The starting design was an 80-residue helical minibinder, modeled against 2-amino-4-hydroxy-6-hydroxymethyldihydropteridine pyrophosphokinase, a folate biosynthesis enzyme from Anaerobiospirillum.

Target sequence: MQVIIALGANLGQPQETLRAAASDIAALNGISVLAASSLYCTTPVGYAAQDDFINAVMAVASSLEPLELLKQLTALEQKYKRVRTIKNGPRTLDLDVITCGDILSADPVLTLPHPRAQERAFVLVPLAEIAPDLIFPDTKRSVQSLVAGLSAEDIAGVRLLNAKLLAPADVAPTLS

Starting design: SEKDKQRAGTAMIALMAAIAAAQPGEISEEDVYDYIRRNKPLMEKAAKGFREMDPDDPDPAYIYKKYYKKFMKYVEKVLQ

The two are predicted to dock like this:
Amino acid sequence: MQVIIALGANLGQPQETLRAAASDIAALNGISVLAASSLYCTTPVGYAAQDDFINAVMAVASSLEPLELLKQLTALEQKYKRVRTIKNGPRTLDLDVITCGDILSADPVLTLPHPRAQERAFVLVPLAEIAPDLIFPDTKRSVQSLVAGLSAEDIAGVRLLNAKLLAPADVAPTLS
Amino acid sequence: SEKDKQRAGTAMIALMAAIAAAQPGEISEEDVYDYIRRNKPLMEKAAKGFREMDPDDPDPAYIYKKYYKKFMKYVEKVLQ
């Protein structure tokens, strides 16, 4: 089953944190990495902190059930120690499940697709890099058509870095 | 500036996504032109980057190099 995972970090050394987290995901039993995006720098809305978020996405083939995968991802978030130093401020690592194949879930523990992914440039832009023809199962919208609908302000807030989430040797060939 | 290069890189990915969506007809070609019009400063910078691209550099737009002629066709029609 293809799973899309969004990664975000802004504390400490967020690029190193995302790369380490992606490597840990790749090492999970039952996981094979299909694709990994570049790193993107995003400016958080609503406060003037100097810490930019670093965002990326990855596509994996998972033999784990969605709730078991979520459990493994939650354990990885705890490994990187979630720290709140400012109210609504920076976090060490966020891992979000965006889609699990065509599964629709209203479960508040794991809502599928992620309820706001189709509005977020920091999800859609990296996803367009690696899986532009992916269809969201609820709206039947492709990633590429969603990206084409983003405003100039949305695009300007997401900056492509010259850095990859994973080395090419850690990525299996894409099967589509 | 470095930030401008990074924004231009995102704009290139977004335009390539729009061009790809137009090929099977998910969006219209006029929607691609509208996208370029909404993003003119970034598209001008992206077009300059394509003209100056070093084929030996690792470039985030590498996967889109085969669409170079289509990219430049759309951008030049709008930006002239």

The binder's first helix did most of the touching. Its Q6 and T10 lay along the target's V158–L160 strand, while its A17 and A21 rested on the target helix bearing Q144. Binder E26 reached in from a loop, and Y35 and R38 on the second helix met target A148. Both the structures and the effects on binding described here were computed, and none was tested by experiment. Each step was made on the best design so far, the incumbent, and compared with it.

The first step was G9M, at a first-helix glycine that only grazed target L160. Adding it to the binder was predicted to make binding far weaker, and the starting design stayed. The variant had no reliable modeled placement, so there were no contacts to explain the loss. A long side chain here may have crowded the target strand.

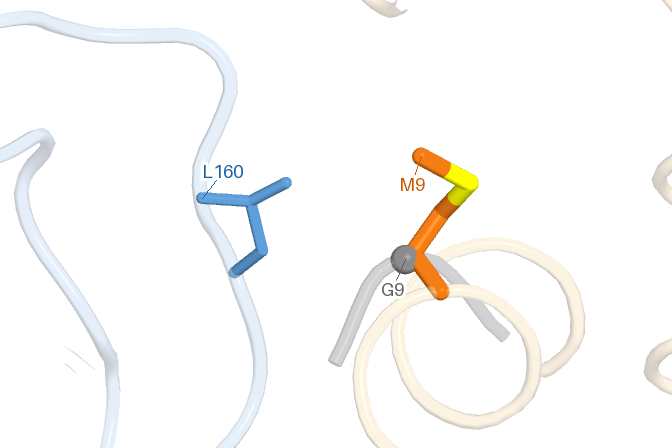
G9M beside target L160, with the old residue in gray, the new one in orange and the target in blue. Dashes in these pictures mark polar contacts in a single prediction; the description keeps to bonds found in a majority of the models.

Next came K3E/Y35F. Binder K3 had lain against target R159, positive beside positive, and Y35 had rested on target A148. The variant's affinity was estimated to be higher than the incumbent's, and both replacements were kept. E3 still touched R159, now without the like charge, while F35 reached target I155 as well as A148. Binder A18 also met A148, although T10 lost I155. Less repulsion or a better hydrophobic fit could have helped, but this step could not separate them.

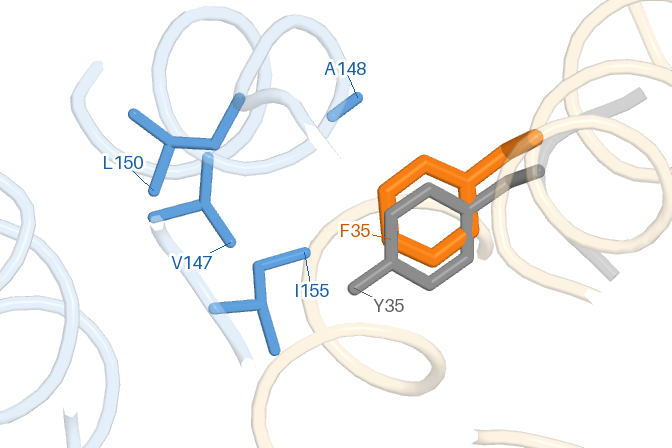
Y35F with target V147, A148, L150 and I155.

I13W/F35M changed two hydrophobic binder residues: I13, nestled against target Y40 and L160, and F35, against target A148 and I155. Following these replacements, the target was expected to be bound far worse than by the incumbent. No convincing complex emerged. Tryptophan may have been too bulky, or flexible methionine a poor substitute for a flat ring.

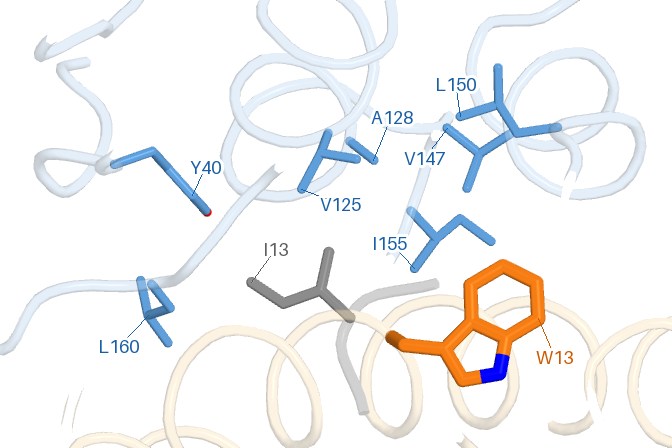
I13W, laid onto the earlier design's pose, among target Y40, V125, A128, V147, L150, I155 and L160.

P24A replaced a proline at the end of the first helix that just brushed target Q144. Adding it was predicted to tighten binding, and it joined the incumbent. Alanine hardly touched Q144 either, but binder I13 gained target A128, and binder Y62 formed a hydrogen bond to target E129. The benefit was probably indirect: unlike proline, alanine can donate a backbone hydrogen bond, which may have settled the helix end.

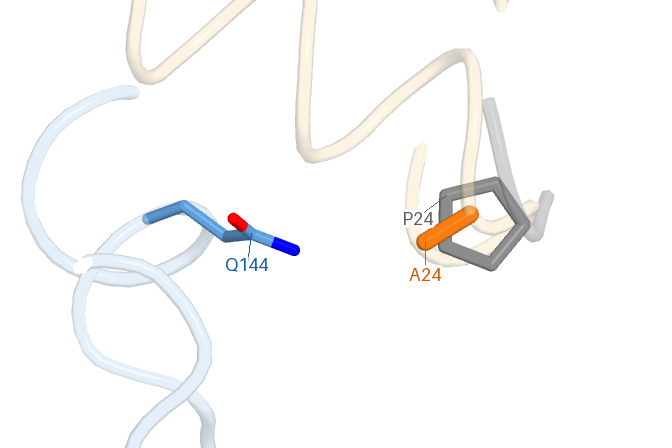
P24A near target Q144.

In A18V/G49V, binder A18 had touched target A148, while G49 in the second helix had no lasting target contact. This variant's affinity was estimated to exceed the incumbent's, and both replacements were carried forward. V18 spanned target V147 and A148, though the binder lost A21's contact with target S145 and Y62's hydrogen bond. V18 plausibly filled a small hydrophobic gap, but V49, still off the interface, could have contributed through the fold.

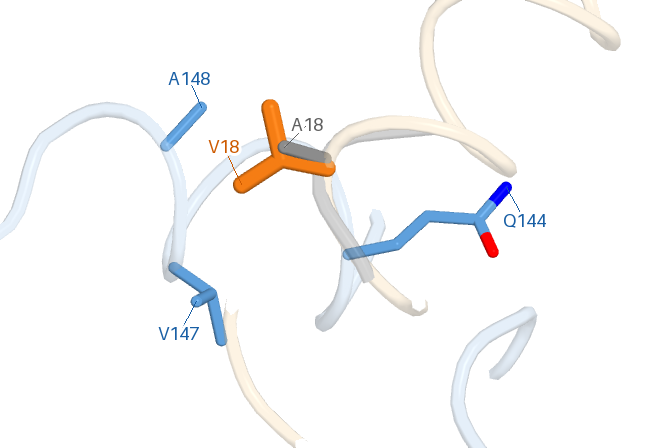
A18V with target Q144, V147 and A148.

A21L enlarged a binder alanine that sat against target Q144. With it, the target was expected to be bound far worse than by the incumbent. L21 touched target Q144 and S145, binder E3 formed a salt bridge with target R159, and T10 gained packing. However, binder R7, I13 and V18 lost target A156, E129 and V147, respectively. Changes along the whole helix suggested that leucine had levered it out of position.

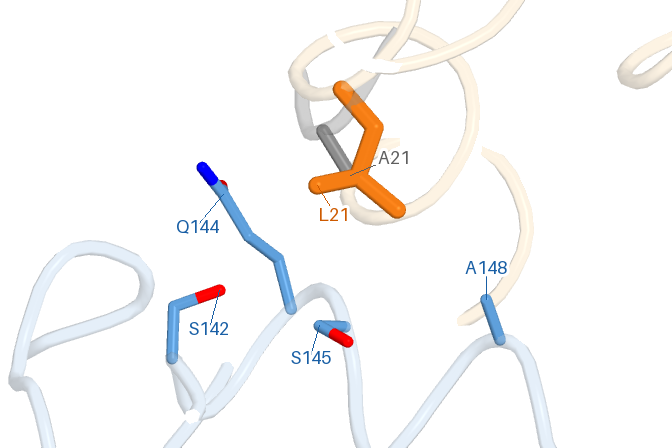
A21L with target S142, Q144, S145 and A148.

V18M exchanged the binder valine lying across target V147 and A148. Adding it was predicted to weaken binding greatly, so valine stayed. M18 held only A148, and binder F35 lost its own contact with that residue. The longer chain seemed to disturb a cluster that compact valine had fitted.

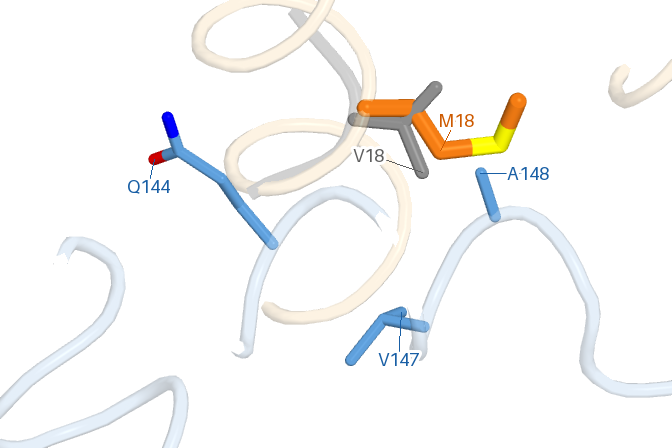
V18M with target Q144, V147 and A148.

T10Y/D59Y followed. Binder T10 had hydrogen-bonded to the backbone of target V158 and L160, while D59, in a binder loop, had no regular partner on the target. The variant's estimated affinity was far below the incumbent's. Y10 spread over target Y40, V125, I155, V158 and R159, trading the strand hydrogen bonds for a bond to the I155 backbone, and Y59 met target L161 and N162. Losing threonine's well-placed hydroxyl may have outweighed the added packing, though neither replacement was tried alone.

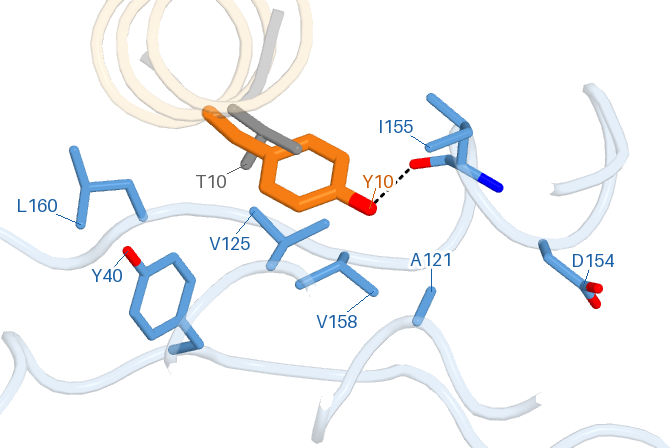
T10Y among target Y40, A121, V125, D154, I155, V158 and L160.

A21S/E26T altered the binder alanine against target Q144 and the loop glutamate that hydrogen-bonded to target S142 and Q144. Afterward, the target was expected to be held far less well than by the incumbent. S21 still touched Q144, but T26 merely skimmed target S145. Threonine was probably too short to make glutamate's bonds, although serine may have shared the blame.

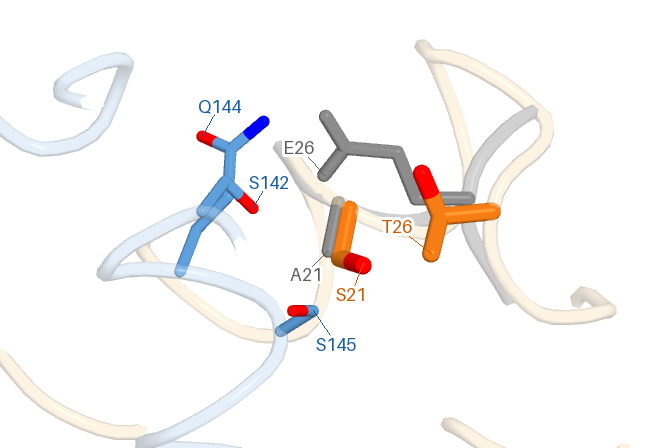
E26T and A21S with target S142, Q144 and S145.

F35Y returned a hydroxyl to the binder ring resting on target A148 and I155. Adding it was predicted to make binding weaker, and phenylalanine remained. Y35 kept only A148, and binder V18 lost target V147. This isolated one half of the earlier K3E/Y35F pair and suggested that the hydrophobic patch suited a ring without a polar tip.

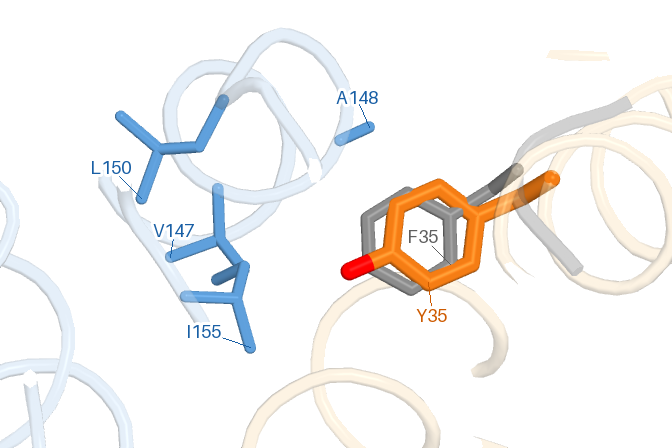
F35Y with target V147, A148, L150 and I155.

A21T put a branched side chain in place of the binder alanine beside target Q144. Its affinity was estimated to be far lower than the incumbent's. T21 hydrogen-bonded to the Q144 backbone and touched target S145, and binder A14 gained target I155. But binder E26 lost its bond to target S142, while I13 and V18 lost target E129 and V147, as they had with leucine. Position 21 appeared to have little room beyond a methyl group.

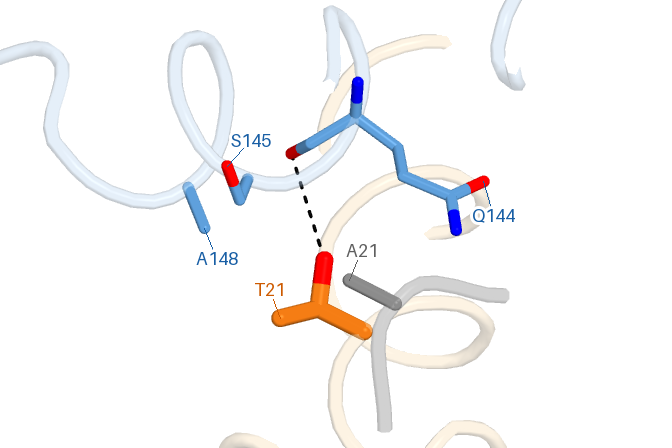
A21T with target Q144, S145 and A148.

In R38K/D59E, binder R38 had hydrogen-bonded to the backbone of target A148 and L150, and D59 had been off the interface. Following these replacements, the target was expected to be bound about as well as by the incumbent, which stayed. K38 made the same bonds, E59 grazed target N162, and binder Y62 regained target E129. Lysine's amino group apparently served the backbone carbonyls much as arginine had.

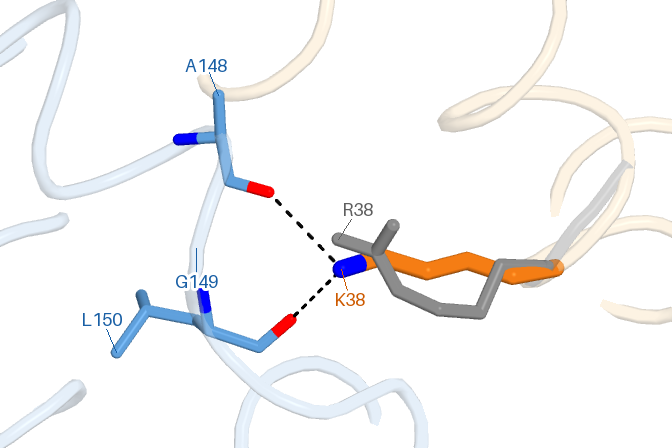
R38K with target A148, G149 and L150.

A17N/F35E replaced binder A17, tucked against target Q144 and V147, and F35, on target A148 and I155. Adding the pair was predicted to make binding far weaker. The binder could not be placed with any certainty, leaving the cause open. Asparagine may have crowded a close approach, and glutamate would have brought a charge onto a hydrophobic patch.

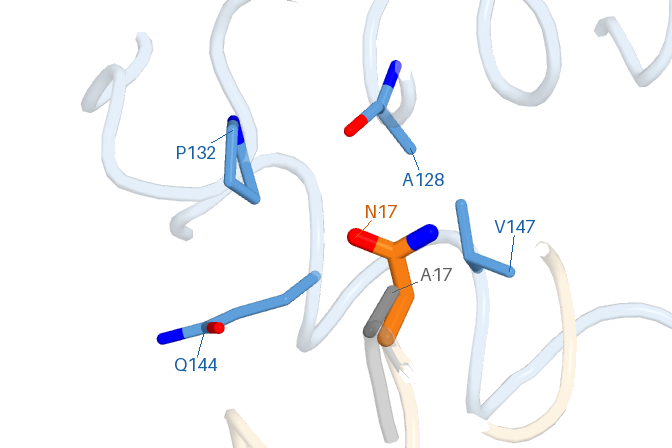
A17N with target A128, P132, Q144 and V147.

A17E then changed only that alanine facing target Q144 and V147. The variant's affinity was estimated to fall far short of the incumbent's. Again there was no dependable complex to inspect, but this time position 17 alone was responsible. Both variants were consistent with a snug site unsuited to larger, polar side chains.

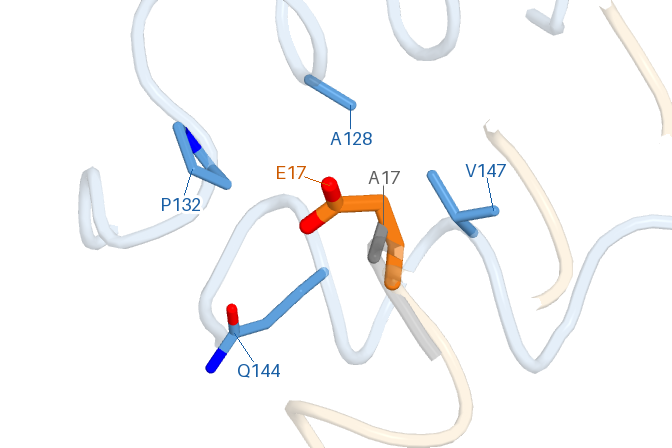
A17E with target A128, P132, Q144 and V147.

E3R/D59N reversed the binder charge beside target R159 and neutralized the loop aspartate, which had no consistent target contact. The target was expected to be bound about as well as before, and the incumbent was retained. R3 lay against R159 despite the like charge, and N59 touched target N162. Binder A21 regained target S145, while R7 lost its bond to target A156. Charge at position 3 seemed to matter little, unless N59 masked a cost.

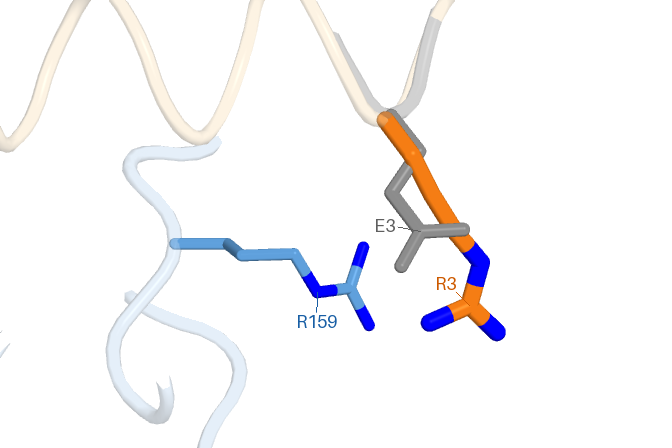
E3R beside target R159.

G9I/Y62H combined a replacement at the glycine skimming target L160 with one at a third-helix tyrosine that had no stable target contact in the incumbent. Adding them was predicted to weaken binding, and neither was kept. I9 pressed on L160, and binder A14 and A21 gained contacts, but Q6 lost its backbone hydrogen bond with L160 and its contact with target L161. As suspected for methionine, a side chain here may have pushed the helix off the strand, though H62's share was unknown.

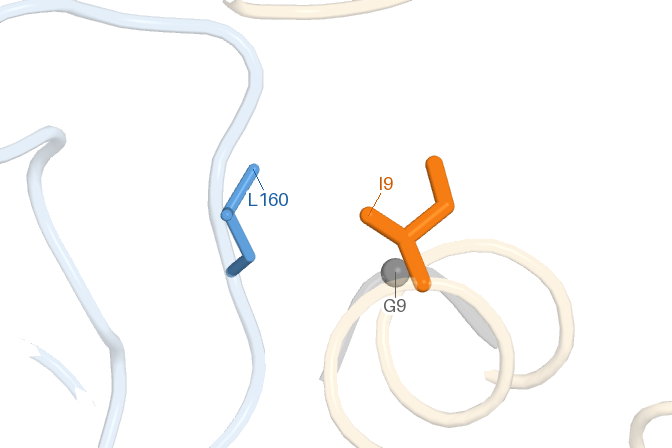
G9I beside target L160.

The best design overall carried K3E/A18V/P24A/Y35F/G49V. It had a confidently modeled interface and was predicted to bind far better than the start.

Final design: SEEDKQRAGTAMIALMAVIAAAQAGEISEEDVYDFIRRNKPLMEKAAKVFREMDPDDPDPAYIYKKYYKKFMKYVEKVLQ

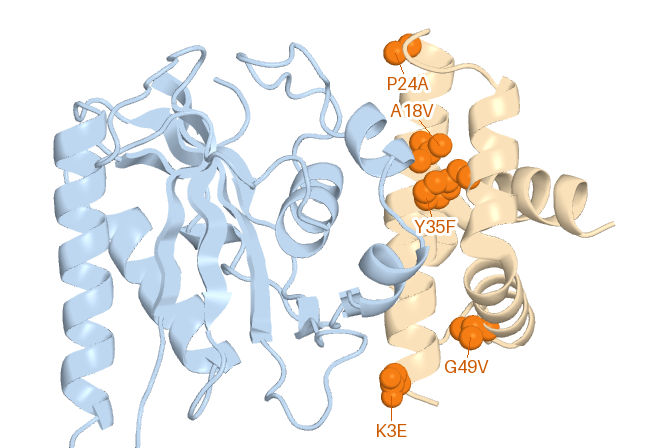
The whole final complex, with the target in pale blue, the binder in pale orange and the side chains that differ from the start as orange spheres.

Against this target, the predictions favored a close-lying helix with polar anchors near both ends. Binder Q6 and T10 hydrogen-bonded to the target's V158–L160 strand, with R7 holding the nearby target A156 backbone, and binder E26 reached target S142 and Q144. Between them, the favored binder residues were hydrophobic and closely sized: I13 against target Y40 and L160, V18 against V147 and A148, and F35 against A148 and I155. Either arginine or lysine at binder position 38 could bond to the target backbone, and alanine was preferred to proline at 24.

The predictions also favored keeping the binder's close approaches small, with glycine at 9 and alanine at 17 and 21. They argued against methionine at 18 and a polar tip at 35 and, less directly, against large aromatics at 10 or 13 and a short side chain at 26. Extra contacts were a poor trade when they displaced the strand hydrogen bonds or loosened the packing around target V147 and A148.